Designing a minibinder against an Actinomycetota endonuclease

The target endonuclease, possibly a single domain of it: MIPSAGAPGHRHDDPVPPHQPDRSTRLEQALSRDGADCTWCRREFDRNTRPTTDHLVPKVKGGPSWLENELAACPRCNRARGHTSPVDWLAECERRGWSPDRPRVTALLRSLEAAIATHGGQRRARHYLSAQLRRLDRGTDNSRN

The starting binder, 63 residues long: NRALRRRASRLRTILLLMGMLFEEAMASPEGRDPRKARQARRRYEANKRAIEAELREVARRMA

The site includes a target helix bearing S24, T25, L27, E28, Q29, L31 and S32. Target loops add H19, P21 and D22 before it, and G35, A36, F45, D46, R47, R50 and P51 after it. All structures and binding effects here are predicted by computation; none is measured. Edits always refer to the binder.

1. L21P puts proline into helix 1 of the starting design, which has no reliably modelled pose and so no assignable contacts. The result is a predicted loss. The pose stays unresolved, though proline's tendency to break helices is a plausible cause.

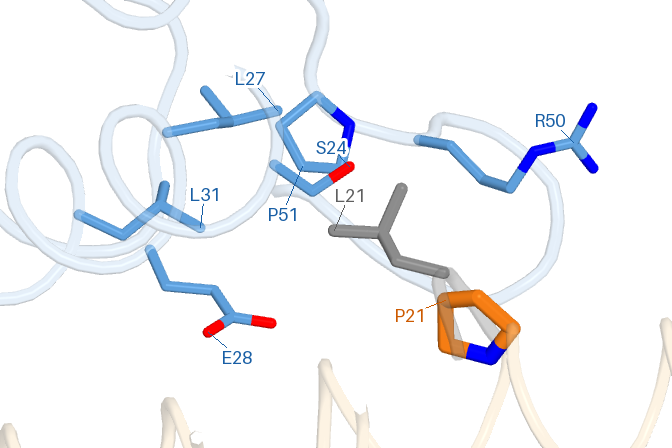
L21P near target L27, E28 and L31, with the old side chain gray, the new one orange and target residues blue. Each close-up shows one of several predicted models, with close polar atoms joined by dashes; only those that persist from model to model count as bonds in the text.

2. I14N/M20R replaces two hydrophobic residues of helix 1, neither with known partners, with an amide and a positive charge. Predicted binding falls. No clear pose emerges, so the loss of useful nonpolar surface is only a possible explanation.

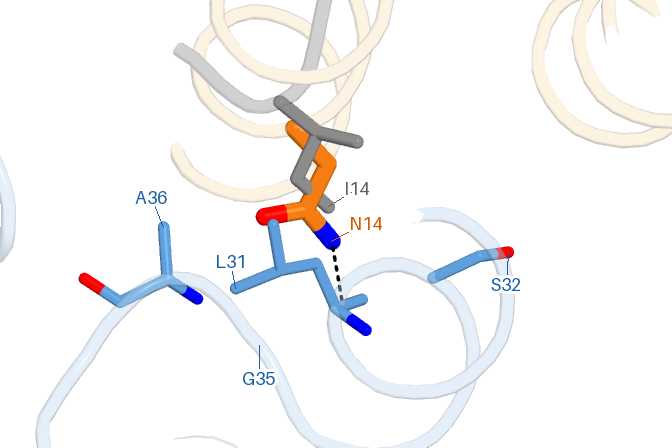
I14N beside target L31, S32, G35 and A36.

3. E24I/A40Q removes a negative charge from helix 1 and lengthens a side chain in helix 2, again with the original contacts unknown. This is a predicted loss. The binder still has no settled placement, leaving no contacts to explain it.

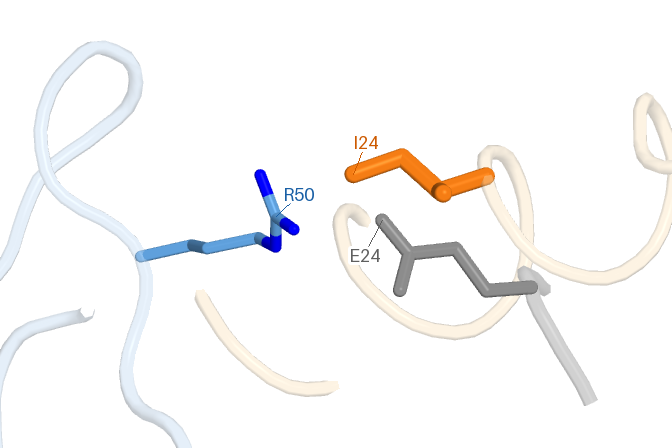
E24I with target R50.

4. R10K/M20Q keeps the positive charge at position 10 and makes position 20 polar; neither helix 1 residue has assigned partners. A loss is predicted. The pose remains uncertain. Both mutants that replace M20 fare worse, but each carries a second edit.

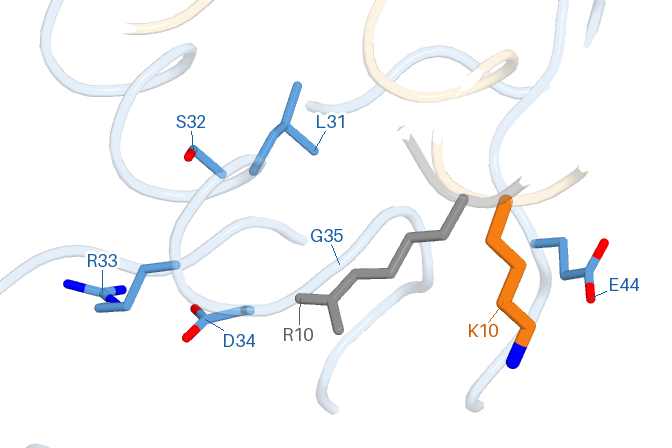
R10K near target D34, G35 and E44.

5. L21M exchanges leucine, its contacts still undefined, for a flexible, unbranched hydrophobic side chain. Predicted binding is about the same, and the starting design is retained. Methionine seems tolerated but does not settle the pose.

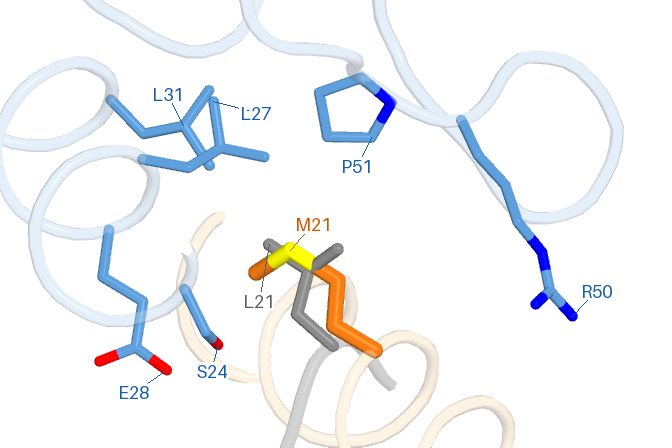
L21M among target S24, L27, E28 and L31.

6. R10K/L21I makes two conservative swaps in helix 1 of the unplaced starting binder. The predicted gain is large, and this becomes the best design so far. A defined pose appears, with I21 resting against target S24, L27 and E28, while K10 has no consistent partner. Isoleucine branches close to the backbone and may fit the target helix better than leucine or methionine, although its effect is not separated from that of K10.

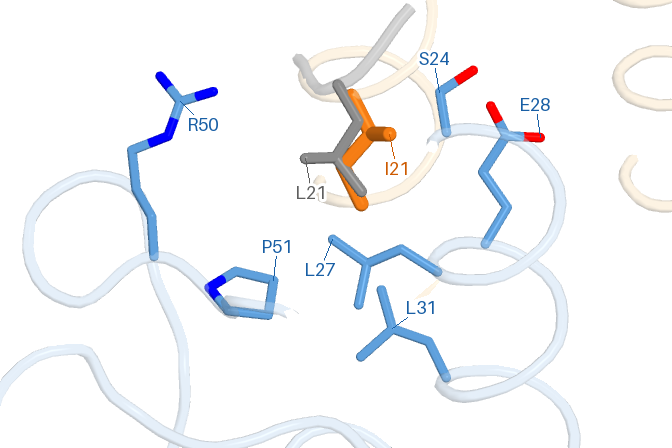
L21I among target S24, L27, E28 and L31.

7. L17G/N47T alters both helices. Binder L17 lies against target L31, A36, F45 and D46, and binder N47 hydrogen-bonds to target S32. A large predicted loss follows, and the pose becomes uncertain. Glycine removes the packing side chain and can loosen a helix, while threonine may be too short for the hydrogen bond.

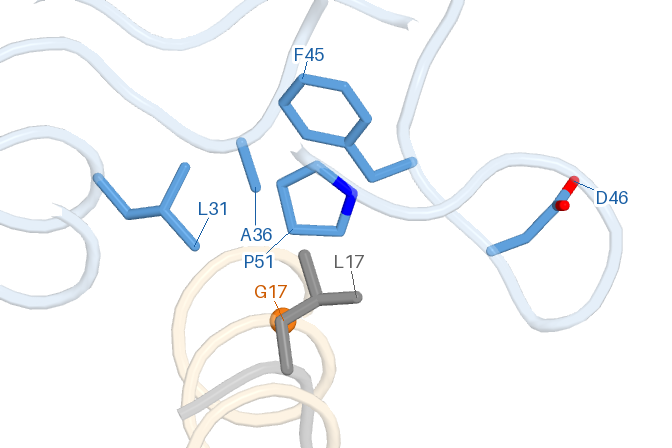
L17G with target L31, A36, F45 and D46.

8. A25V/N47V places valine at A25, which grazes target S24, and at N47, the partner of target S32. The mutant suffers a large predicted loss and has no dependable pose. Valine's side chain cannot hydrogen-bond, which may explain this, though crowding at position 25 is also possible.

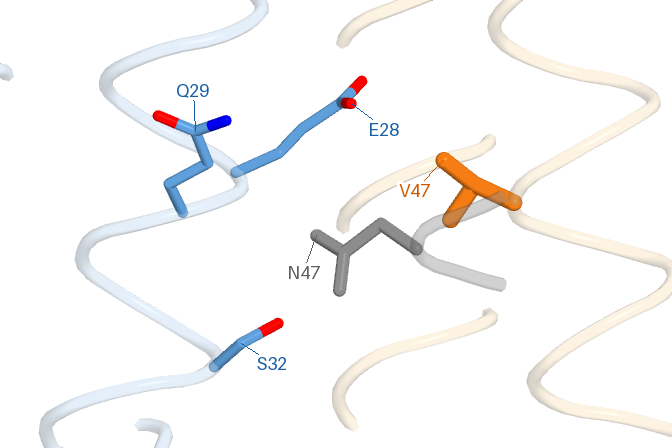
N47V beside target E28, Q29 and S32.

9. K10R/A40G restores arginine where lysine has no lasting contact and removes a methyl group that brushes target D22 and T25. Predicted binding drops sharply. R10 only skims target A36, and G40 has no stable partner. These small contact changes explain little; glycine may destabilize helix 2, or lysine may matter indirectly.

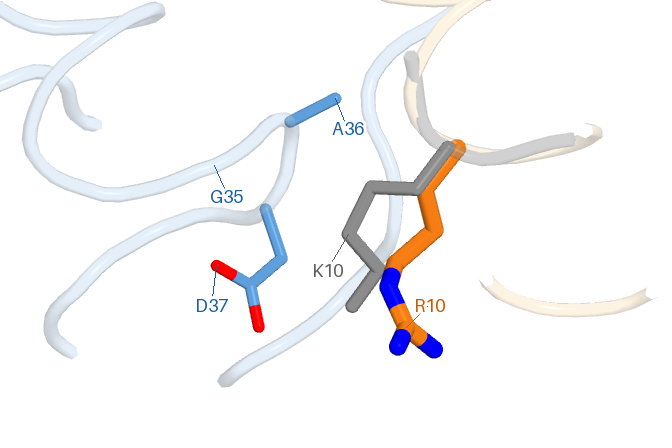
K10R near target G35, A36 and D37.

10. F22L/Y44I removes two aromatic rings near target E28, which F22 meets lightly and Y44 leans against. The outcome is a large predicted loss. The binder can no longer be placed reliably, suggesting that one or both rings support the interface or the arrangement of the two helices.

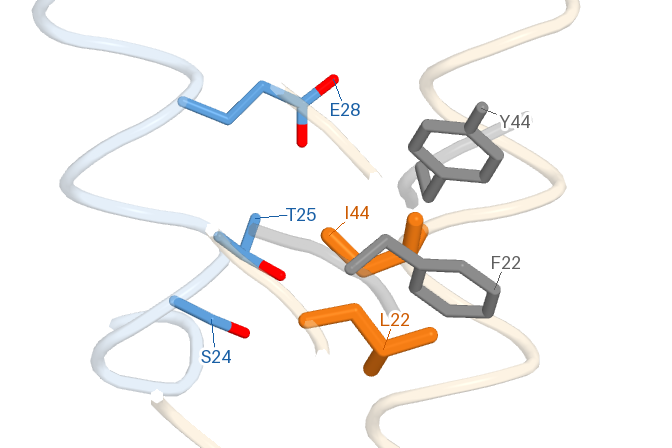
F22L/Y44I with target S24, T25 and E28.

11. L17W enlarges the leucine nestled among target L31, A36, F45 and D46. This single edit brings a large predicted loss. W17 hydrogen-bonds to the backbone of target D46 and contacts target D46, R47, R50 and P51. Meanwhile, binder L16 loses target R47, and binder M20 loses target R47 and R50. The ring seems too big for leucine's place, and gains its contacts at its neighbors' expense.

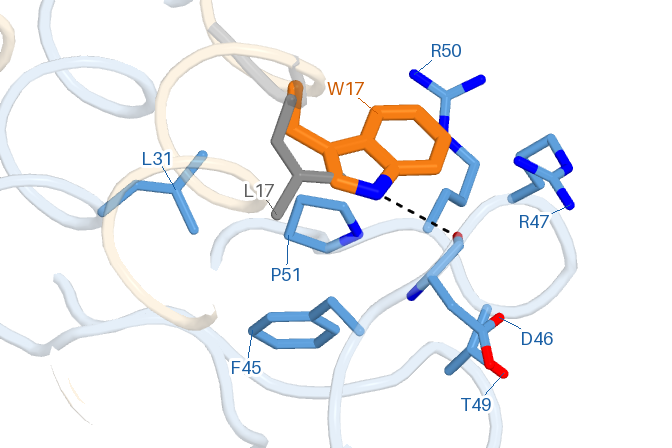
L17W among target F45, D46, R47, R50 and P51.

12. F22K puts a positive charge in place of the ring that grazes target E28. Predicted binding is essentially unchanged, and the edit is not kept. K22 hydrogen-bonds to target T25 and lies along target E28, forming a salt bridge with it, but binder Y44 loses its contact with that glutamate. The changes may cancel, especially as exposed salt bridges often contribute little.

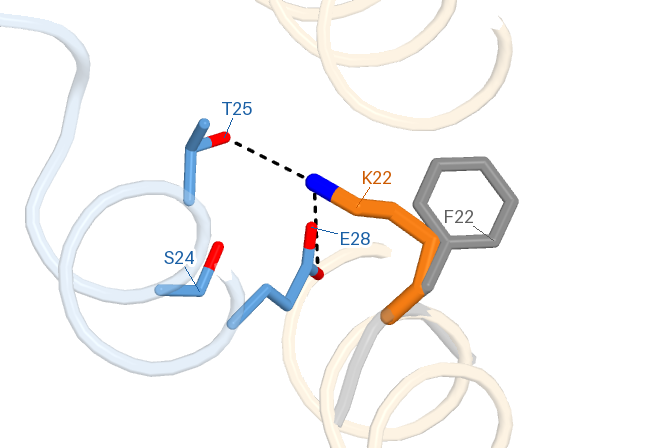
F22K beside target S24, T25 and E28.

13. F22W/N47F enlarges the ring near target E28 and replaces the amide bonded to target S32 with phenylalanine. A large loss is predicted, with no trustworthy pose. Every mutant replacing N47 has now fared much worse, which suggests that its small polar side chain matters, although none changes it alone.

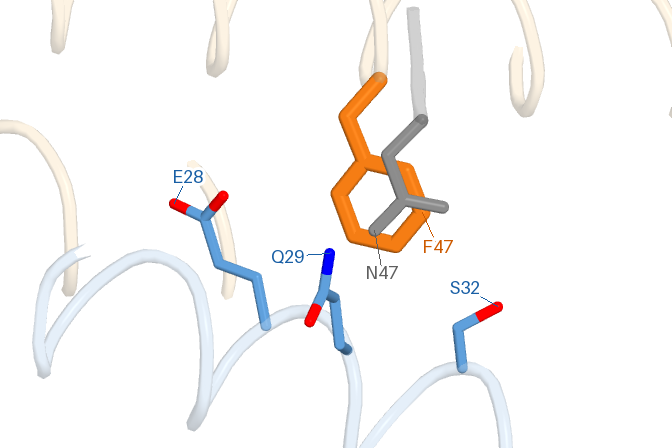
N47F with target E28, Q29 and S32.

14. F22Y/A40N adds polar groups at two marginal contacts, F22 by target E28 and A40 by target D22 and T25. The result is a large predicted loss. Y22 finds no steady partner, and N40 just reaches target D22. Binder K36 gains a salt bridge to target D22, but binder Y44 leaves target E28, and binder N47 switches from target S32 to E28. The rearranged helix 2 may fit less well.

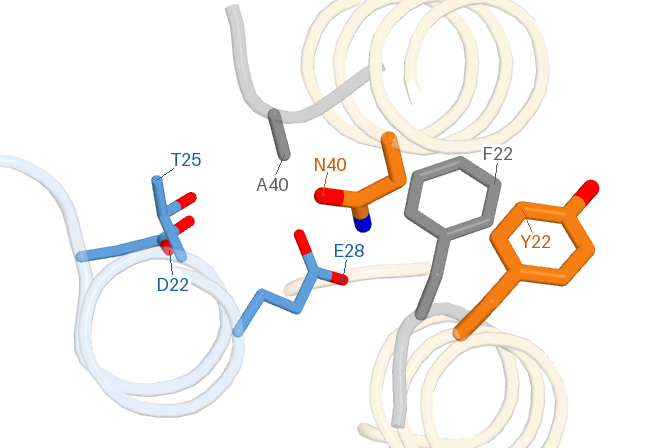
F22Y/A40N near target D22, T25 and E28.

15. M18F/F22R changes M18, which rests on target E28, and F22, which brushes it. Predicted binding holds about level, so neither edit is carried forward. F18 contacts target E28 and L31, R22 has no consistent partner, and binder R43 gains a salt bridge to target D22. Binder N47 again switches from target S32 to E28, so that switch need not bring a net loss.

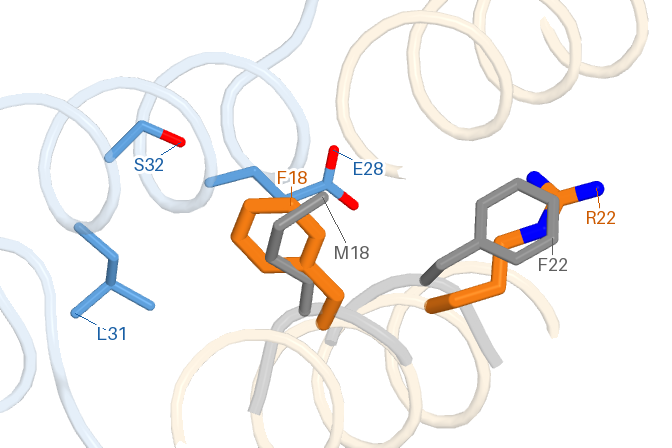
M18F/F22R with target E28, L31 and S32.

16. Q39E turns a helix 2 amide with no regular target contact into a carboxylate of similar size. It gives a predicted gain and joins K10 and I21 in the best design so far. E39 hydrogen-bonds to target H19, probably extending the interface with little disturbance to the rest.

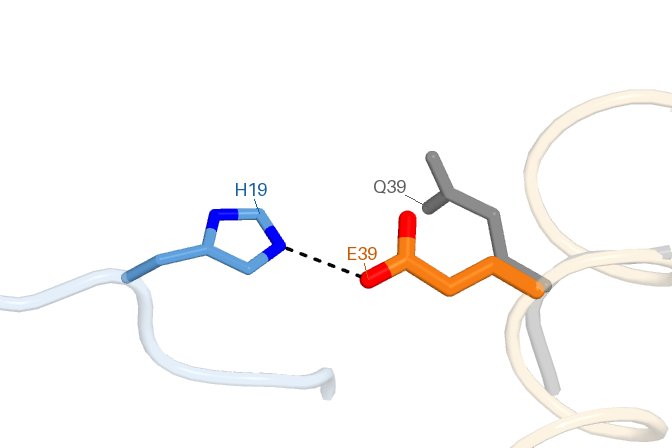
Q39E beside target H19.

17. L17E/A25I introduces a charge where leucine now meets target L31, F45 and D46, and enlarges the alanine grazing target S24. The predicted loss is large, and the pose is no longer defined. Glutamate would face nonpolar side chains and another acid, a likely mismatch, though I25 may also contribute.

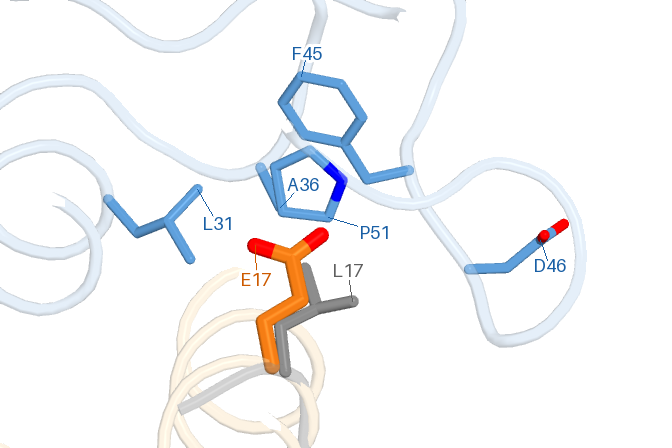
L17E laid onto the earlier design's pose, with target L31, A36, F45 and D46.

18. I14V/I51V trims a carbon from each of two isoleucines: I14 in helix 1 contacts target L31 and G35, and I51 in helix 2 contacts target S32. A gain is predicted, and both edits are kept. V14 sits against target L31, S32, G35 and A36, while V51 only skims target S32. Binder N47 gains a hydrogen bond to the backbone of target E28, although binder L17 loses target L31. The smaller side chains may let the helices settle closer, but neither edit can be credited alone.

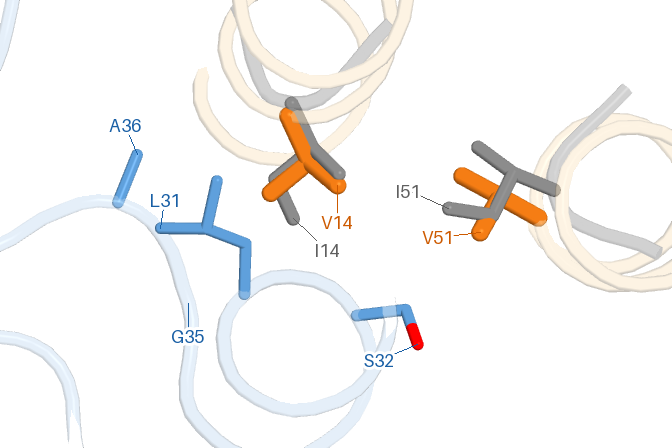
I14V/I51V with target L31, S32, G35 and A36.

19. T13K/A40T changes T13, which rests against target A36, and A40, in light contact with target D22 and T25. The pair gives a predicted loss and is dropped. K13 keeps target A36 and adds a salt bridge to target E44, T40 hydrogen-bonds to target D22, and binder L17 regains target L31. However, binder N47 trades its bonds to target S32 and the E28 backbone for one to that glutamate's side chain. This exchange may outweigh the additions.

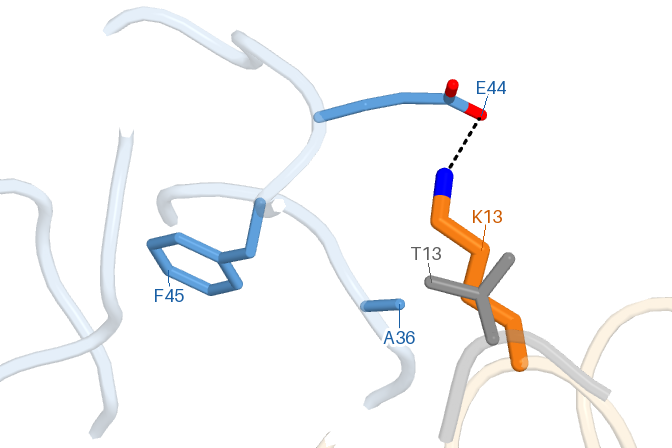
T13K near target A36, E44 and F45.

The best design overall carries R10K/I14V/L21I/Q39E/I51V, with a confidently modelled interface and a large predicted gain over the start: NRALRRRASKLRTVLLLMGMIFEEAMASPEGRDPRKAREARRRYEANKRAVEAELREVARRMA

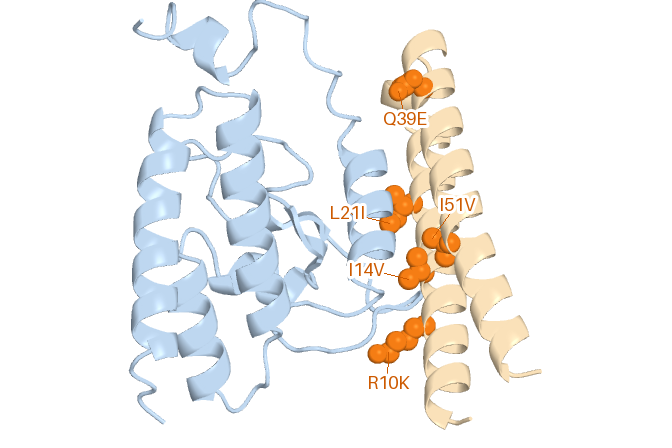
The final complex, with the target pale blue, the binder pale orange and side chains that differ from the start as orange spheres.

For this target, the predictions favor a helix 1 face of moderately sized hydrophobic side chains. Binder V14 fits against target L31, S32, G35 and A36; binder L17 against target A36, F45 and D46; and binder I21 against target S24, L27 and E28. Around them, binder T13 and M18 meet target A36 and E28 respectively. Binder L16 and M20 cover target R47, and M20 also reaches target R50, which forms a salt bridge with binder E24.

On helix 2, the predictions favor polar partners: asparagine at 47 for target S32 and the E28 backbone, and glutamate at 39, although its bond to target H19 is not among the final model's main contacts. Binder R43 lies against target P21 and T25, and valine at 51 is favored together with valine at 14. Binder position 22, whose backbone bonds to target E28 in the final model, tolerates a positive side chain without a predicted gain.

The predictions argue against proline at 21 and tryptophan at 17. Less certainly, because the edits come in pairs, they also disfavor glycine or an acid at 17, polar residues at 20, and replacing A40 or N47. A new hydrogen bond or salt bridge is most likely to help when the existing contacts survive it.